The target was a transcriptional repressor from Candidatus Nealsonbacteria, possibly a single domain of the full protein. Its site was a largely helical surface with an adjoining strand and loop.

Target sequence: MITIMKERITPQKTFIISYLRNVKTHPTAEEVYEAAKRSMPKISRGTVYRILGELKKRGDIKAILTKGFVHFDADTSPHSHFICEACGKVIDVSGICSKCGILKNKKLKVGKINYYNIHFYGKCKNCMLRLQKRT

The starting design was a minibinder of 91 residues: DVEEIIDGLEQLREWARLMADVIADYDDPDARELRAMFGRLERVLRAALRARGSDRLARLYARFLRDFDEFVDAYKDYMKRRRRRRARRRR

In silico complex, binder last:
Amino acid sequence: MITIMKERITPQKTFIISYLRNVKTHPTAEEVYEAAKRSMPKISRGTVYRILGELKKRGDIKAILTKGFVHFDADTSPHSHFICEACGKVIDVSGICSKCGILKNKKLKVGKINYYNIHFYGKCKNCMLRLQKRT
Amino acid sequence: DVEEIIDGLEQLREWARLMADVIADYDDPDARELRAMFGRLERVLRAALRARGSDRLARLYARFLRDFDEFVDAYKDYMKRRRRRRARRRR
Repeated sequence: MITIMKERITPQKTFIISYLRNVKTHPTAEEVYEAAKRSMPKISRGTVYRILGELKKRGDIKAILTKGFVHFDADTSPHSHFICEACGKVIDVSGICSKCGILKNKKLKVGKINYYNIHFYGKCKNCMLRLQKRT
Repeated sequence: DVEEIIDGLEQLREWARLMADVIADYDDPDARELRAMFGRLERVLRAALRARGSDRLARLYARFLRDFDEFVDAYKDYMKRRRRRRARRRR
């Protein structure tokens, strides 16, 4: 019988939250599943995906859409990411865009902005080096 | 706790829908098979929505979870092969 995760505090939910808070790698749902399976070998993929969906819906984690996979970040504060279009790696980008006109536009007609994210897309250094070696 | 089971299945279907959407405009045979696998997940969910009795719902729930596992594995393998293929064709 499979226990369906809901609003209760469970070892599975506690593990996933703690794992996401302790890593800086922006893991995919599958990477979270592999980590959870090492600690709790009988955990199902369905349980992990349901917990991640619940945590995202509550605002406890953020989802970062990349080409083909969703990555997760327990740091919900404003910051930027670089997304490699070749391998899907998600890398934190330090700094803020202090010269963005949109951020300085006090006449924005959208209400109160609570946070923002900037996503950069391209090819990471490892993927660029790998392509050069293959040519 | 039928509502909780159904809500869990619908959440998993939404994850599968996101993956199916990524490949929606791909036209190779493997992408078409992945979309067909997603269609099967939706049919099992619809059957679960109509299920009478806890035994039938439990069987459909288990079937959905197995089909979901198969879909995610196939999607991962497909995307990994596609990235390798694209990397080799560049330069």

The binder's first and third helices lay across the target helix bearing Arg45, Gly46, Tyr49 and Arg50, and extended to the target's Gly68 and Phe69. All structures, and all verdicts on whether binding rose, fell or held, were computed rather than measured. Each design was made from the best one so far, called the parent, and compared with it.

The first design made L65D in helix 3, where the leucine only grazed the target's Gly46 and Arg50. The model judged it more likely to bind, and it became the parent. Asp65 formed a salt bridge with target Arg50, and the binder's Phe68 gained contact with target Gly46. A carboxylate probably suited this basic patch better than a loosely packed hydrocarbon.

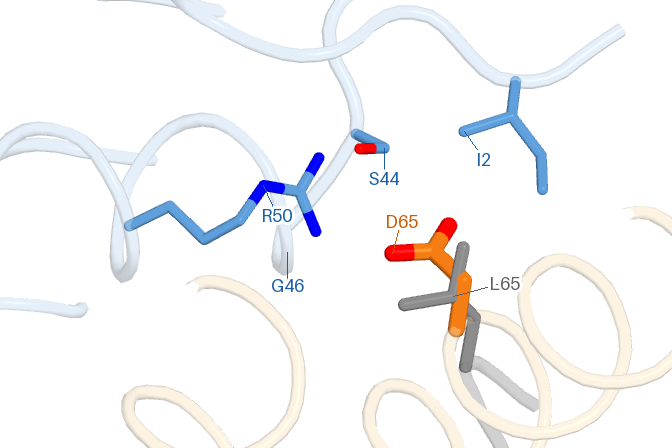
L65D beside Ser44, Gly46 and Arg50, with the old side chain gray, the new one orange and target residues blue. Dashes in these pictures mark polar contacts in a single prediction; the text goes by what most predictions agree on, which may be fewer bonds.

M19E/Y61W/D65E changed that aspartate, a methionine brushing target Tyr49 and a tyrosine hydrogen-bonded to target Arg50. Binding was predicted to be less likely. Glu19 and Trp61 found no lasting partner, and Glu65 scarcely reached target Ser44. Losing both polar links to Arg50 was a plausible cause.

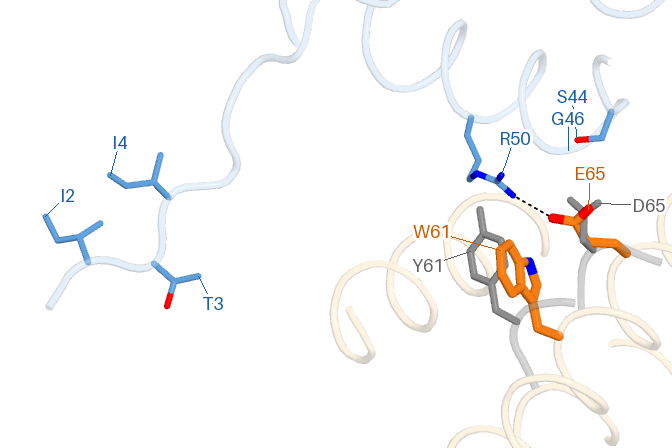
D65E and Y61W near target Ser44, Gly46 and Arg50.

In D1N/F68S/Y75F, Asp1 had no regular contact, Phe68 rested on target Gly46 and Tyr49, and Tyr75 hydrogen-bonded to the target's Gly68 backbone while touching its Phe69. The model found this design far less likely to bind and could not place it reliably. Removing a packed ring and a bonding hydroxyl may both have contributed.

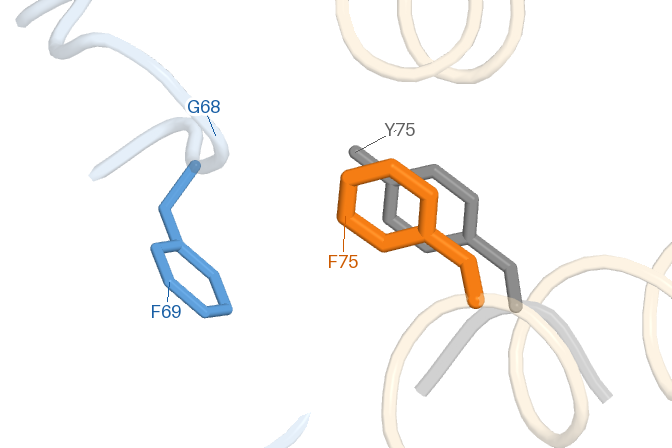
Y75F beside target Gly68 and Phe69.

Next came W15M/D69E. Trp15 hydrogen-bonded to the target's Tyr49 backbone and lay among its Tyr49, Leu52, Gly53, Val70 and Phe72, while Asp69 held target Arg45 through a salt bridge and a backbone hydrogen bond. The computed likelihood of binding fell sharply. The binder shifted, and although the salt bridge survived, both hydrogen bonds vanished and Met15 missed Val70. Methionine lacks the indole's breadth and NH donor, which may explain part of the loss.

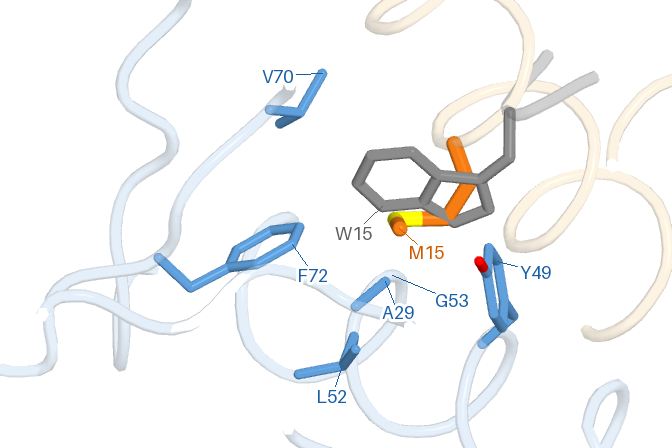
W15M among target Tyr49, Leu52, Val70 and Phe72.

F68R/M79Q replaced the ring on target Gly46 and Tyr49 and a methionine lying against target Phe69. By the model, binding became much less likely. No dependable structure emerged, but both substitutions put polar groups at hydrophobic contacts, where shedding water would presumably be costly.

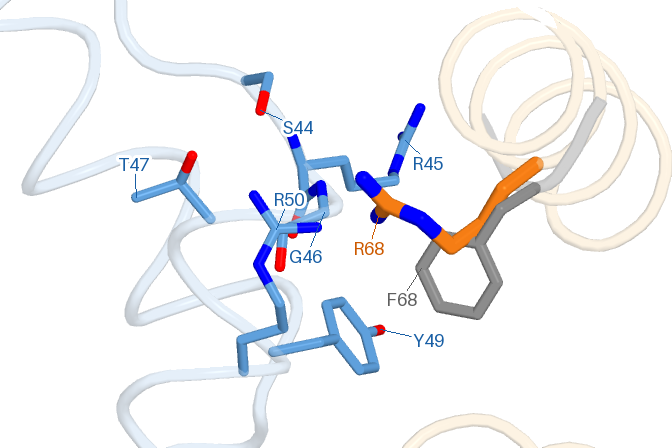
F68R laid onto the parent's pose, near target Arg45, Gly46, Tyr49 and Arg50.

A58Y/Y75H altered an alanine with no steady partner and the tyrosine bonded to the target's Gly68 backbone. The pair lowered the predicted chance of binding. Neither new residue engaged the target, suggesting that histidine was too short to take over the tyrosine's role.

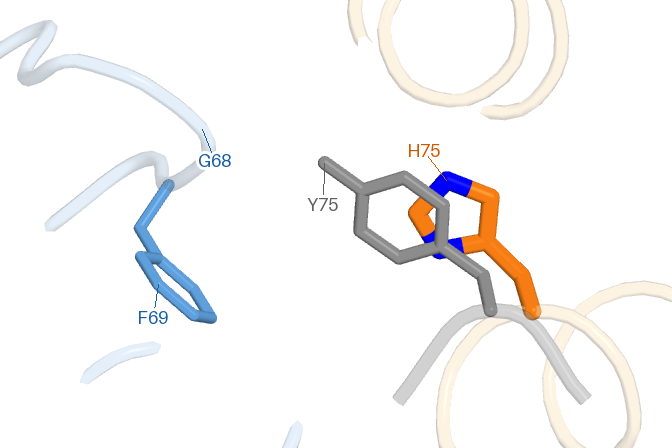
Y75H beside target Gly68 and Phe69.

A62W/Y75W put tryptophan in place of the same tyrosine and of another noncontacting alanine. This design was far less likely to bind, according to the model. Trp62 made no stable contact, while Trp75 lay against target Gly68 and Phe69 without the hydrogen bond. Aromatic bulk apparently could not replace that bond, though an effect of Trp62 was not excluded.

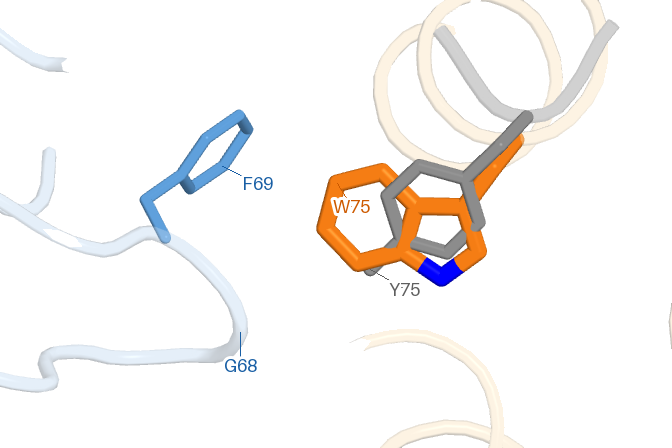
Y75W next to target Gly68 and Phe69.

L12Y/A58T/Y61M changed a leucine nestled against target Gly46, Tyr49 and Arg50, the noncontacting Ala58, and the tyrosine bonded to that arginine. Modelled prospects of binding dropped steeply, and the binder's position was uncertain. A tyrosine may have crowded the leucine's space, and methionine could not supply the lost hydroxyl.

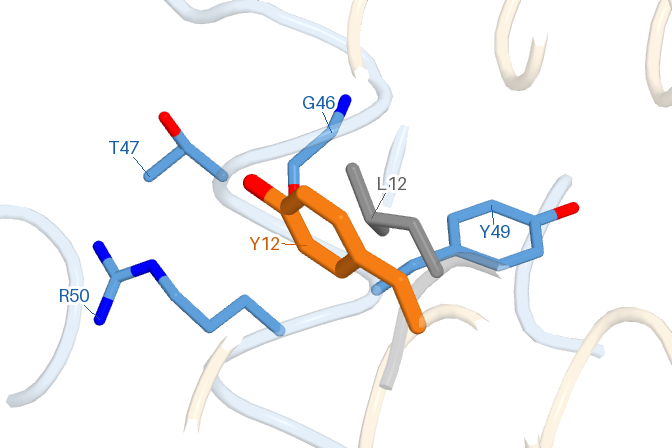
L12Y near target Gly46, Tyr49 and Arg50.

F68Y alone added a hydroxyl to the ring covering target Gly46 and Tyr49. The model rated binding far less likely and produced no trustworthy arrangement of the complex. Glycine lets a ring approach the helix backbone closely, so there was probably neither room nor a polar partner for the extra oxygen.

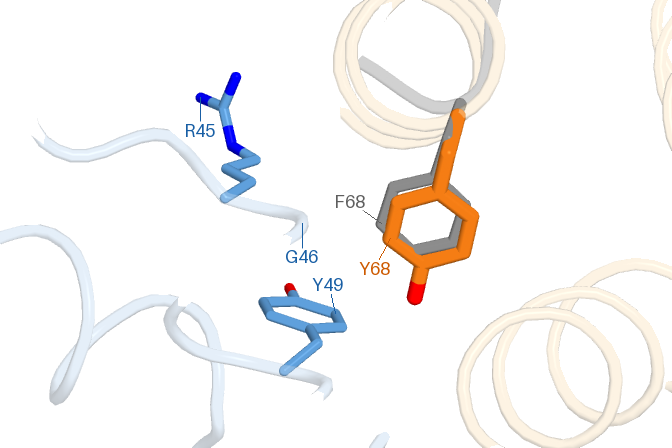
F68Y near target Arg45, Gly46 and Tyr49.

Q11E/M19T/V22L lay entirely in helix 1. Gln11 touched target Gly53 and hydrogen-bonded to the neighbouring Glu54 backbone, Met19 skimmed target Tyr49, and Val22 met target Gly68. Predicted binding became much less likely. Glu11 paired with target Lys57 and Leu22 kept the valine's contact, but Thr19 had no partner, and the binder lost its Asp65 salt bridge and Phe68's contact with target Gly46. The new ion pair apparently could not offset those losses.

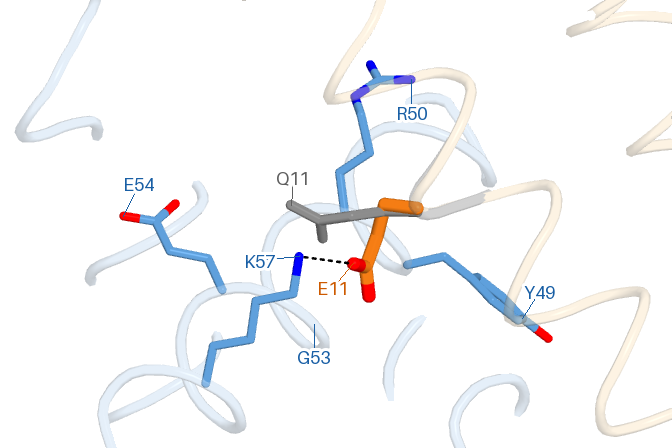
Q11E near target Gly53, Glu54 and Lys57.

A58N/Y61W/F68Y revisited the noncontacting alanine, the tyrosine bonded to target Arg50 and the ring on target Gly46 and Tyr49. It came out far less likely to bind in the model, with no reliable placement. F68Y had done this by itself, and the other substitutions did not rescue it.

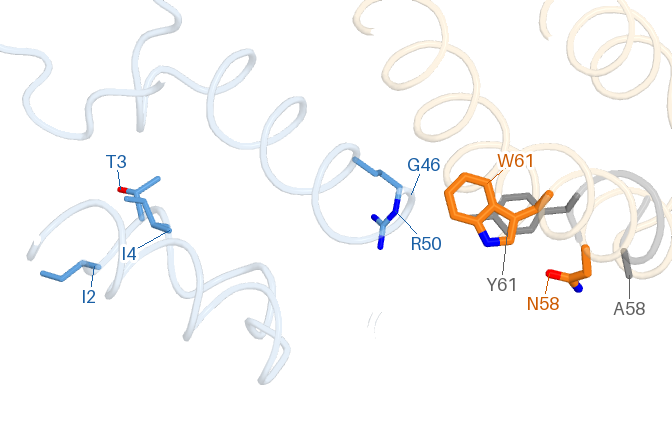
Y61W and A58N near target Ile2, Ile4 and Arg50.

In L18Q/M19I/M79L, Leu18 had no consistent contact, Met19 lightly touched target Tyr49, and Met79 leaned on target Phe69. The model considered the result less likely to bind. Gln18 just reached target Lys56 and Val70, Ile19 lost contact, and Leu79 stayed on Phe69. These small differences did not clearly explain the decline.

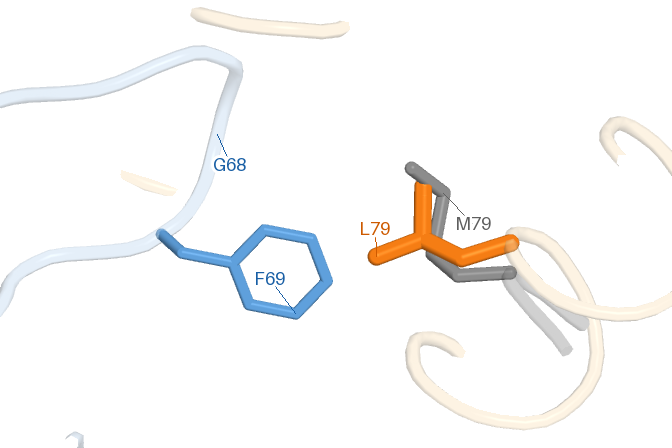
M79L beside target Gly68 and Phe69.

L18R/F68L exchanged the same unengaged leucine and the phenylalanine over target Gly46 and Tyr49. A large fall in the predicted likelihood of binding followed. Arg18 met target Leu65, but Leu68 hardly touched the ring's former partners. The binder moved, and its Trp15 and Tyr75 lost their hydrogen bonds to the target backbone. Leucine may have been a poor stand-in for a flat ring, although Arg18 could also have driven the shift.

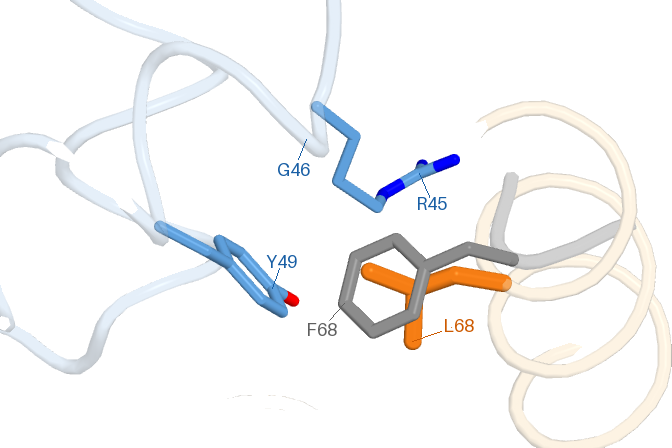
F68L near target Arg45, Gly46 and Tyr49.

D7R/L18I/D73K replaced an aspartate grazing target Lys57, Leu18 again, and an aspartate salt-bridged to target Arg45. Binding was far less likely by the model's estimate. Arg7 had no steady partner, Ile18 brushed target Val70, and Lys73 lay against Arg45. Reversing two charges near basic target residues was the probable liability.

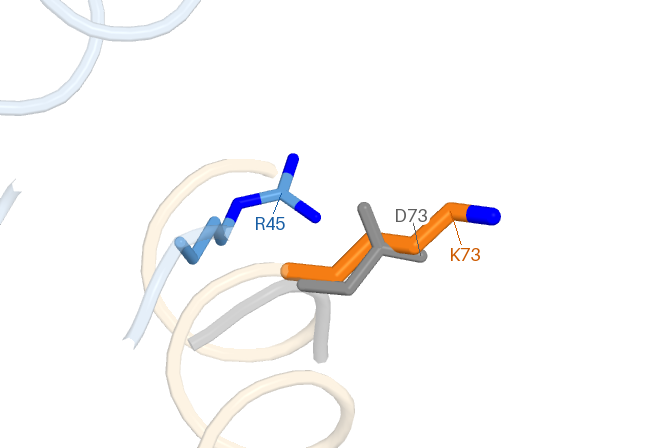
D73K beside target Arg45.

Q11I/D73E changed the glutamine at target Gly53 and Glu54 and the aspartate paired with target Arg45. The model rated it more likely to bind, and both substitutions were carried forward. Ile11 gave up the hydrogen bond but packed against target Arg50, Gly53 and Glu54, while Glu73 kept the salt bridge despite lying near target Glu30. Broader packing with the charge preserved may have helped, though neither substitution was tested alone.

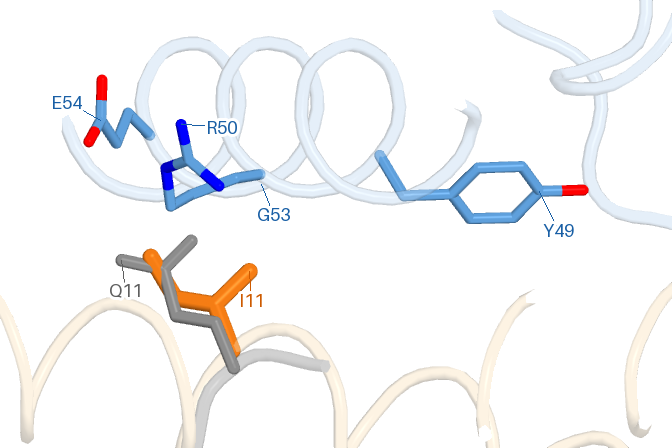
Q11I near target Arg50, Gly53 and Glu54.

M19F/R83N/R86A involved the methionine skimming target Tyr49, an arginine in glancing contact with target Lys67 and Phe69, and another with no steady partner. The predicted chance of binding rose, making this the new parent. Phe19 packed against target Tyr49, and Asn83 touched target Lys67 and hydrogen-bonded to its backbone, while Ala86 stayed unengaged. Elsewhere, the binder's Asp65 gained a hydrogen bond to target Ser44, and Trp15 traded target Leu52 and Gly53 for Ala29. Aromatic packing, new hydrogen bonds and less positive charge near Lys67 could each have contributed.

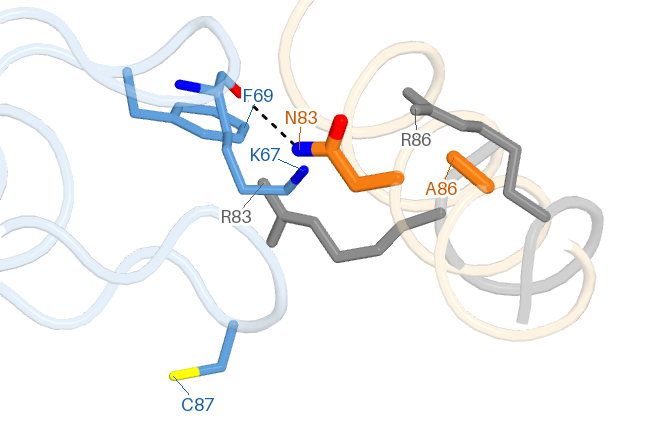
R83N and R86A with target Lys67, Phe69 and Cys87.

D69Q/Y75H altered the aspartate holding target Arg45 and the tyrosine bonded to target Gly68. The model made this design much less likely to bind than its parent. Gln69 merely rested against the arginine, His75 had no lasting contact, and the binder's Lys76 and Lys80 left target Phe69. Removing two polar anchors together probably loosened helix 3.

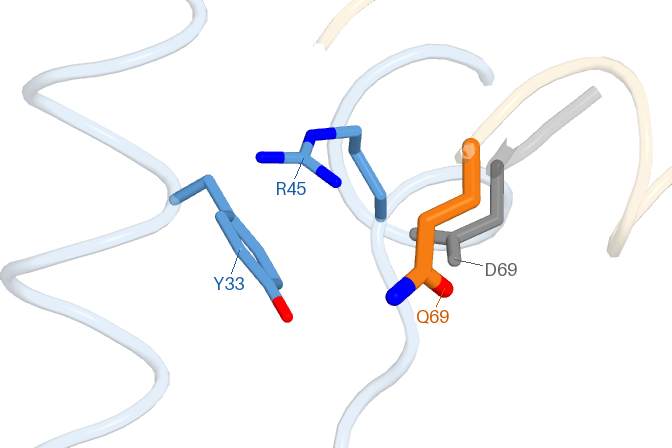
D69Q near target Tyr33 and Arg45.

R91L replaced the binder's terminal arginine, which sat near the like-charged target Arg134. The modelled likelihood of binding was essentially unchanged, and the parent was kept. Leu91 packed against target Leu131 and Arg134, while the binder's Arg90 approached target Lys67. Contacts at a presumably flexible chain end may have counted for little.

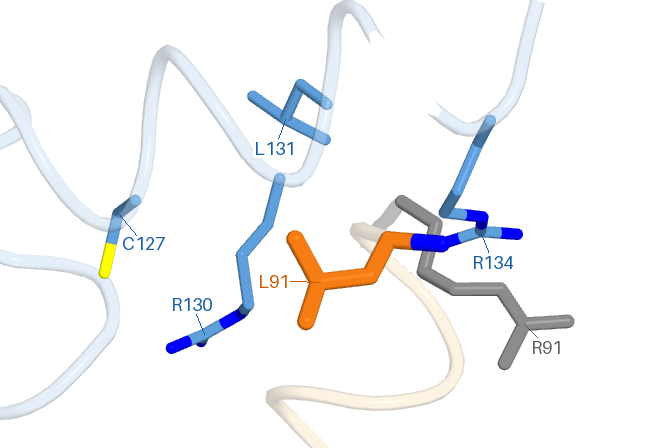
R91L beside target Leu131 and Arg134.

The best design overall carried Q11I/M19F/L65D/D73E/R83N/R86A. By the model, it was far more likely to bind than the start, and its interface was predicted with confidence.

Final sequence: DVEEIIDGLEILREWARLFADVIADYDDPDARELRAMFGRLERVLRAALRARGSDRLARLYARFDRDFDEFVEAYKDYMKRRNRRAARRRR

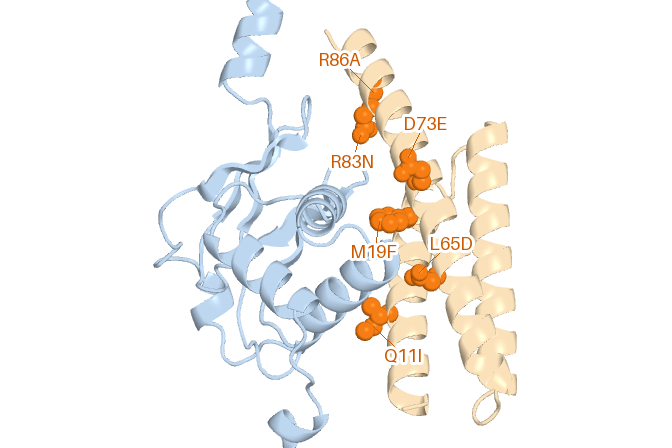
The final complex, with the target pale blue, the binder pale orange and side chains differing from the start as orange spheres.

The predictions favored a hydrophobic core of binder Leu12, Trp15, Phe68 and Val72 around target Tyr49 and Gly46, with Ile11 and Phe19 extending it in the best design. Position 68 appeared to need phenylalanine: tyrosine alone was very damaging, as were combinations containing serine, arginine or leucine. Around that core, the model preferred acids facing the target's arginines, namely aspartate at binder positions 65 and 69 and either acid at 73. Asp65 was the only gain isolated by a single substitution, though its partner in the final complex was target Ser44 rather than Arg50.

The favored designs also hydrogen-bonded to the target backbone through Trp15, Tyr75 and eventually Asn83, and kept Met79 on target Phe69. Every design replacing binder Trp15, Tyr61 or Tyr75 fared worse, always alongside other substitutions. The predictions argued against disturbing the core, placing positive charge opposite target Arg45, or trading the Trp15 and Tyr75 hydrogen bonds for packing alone.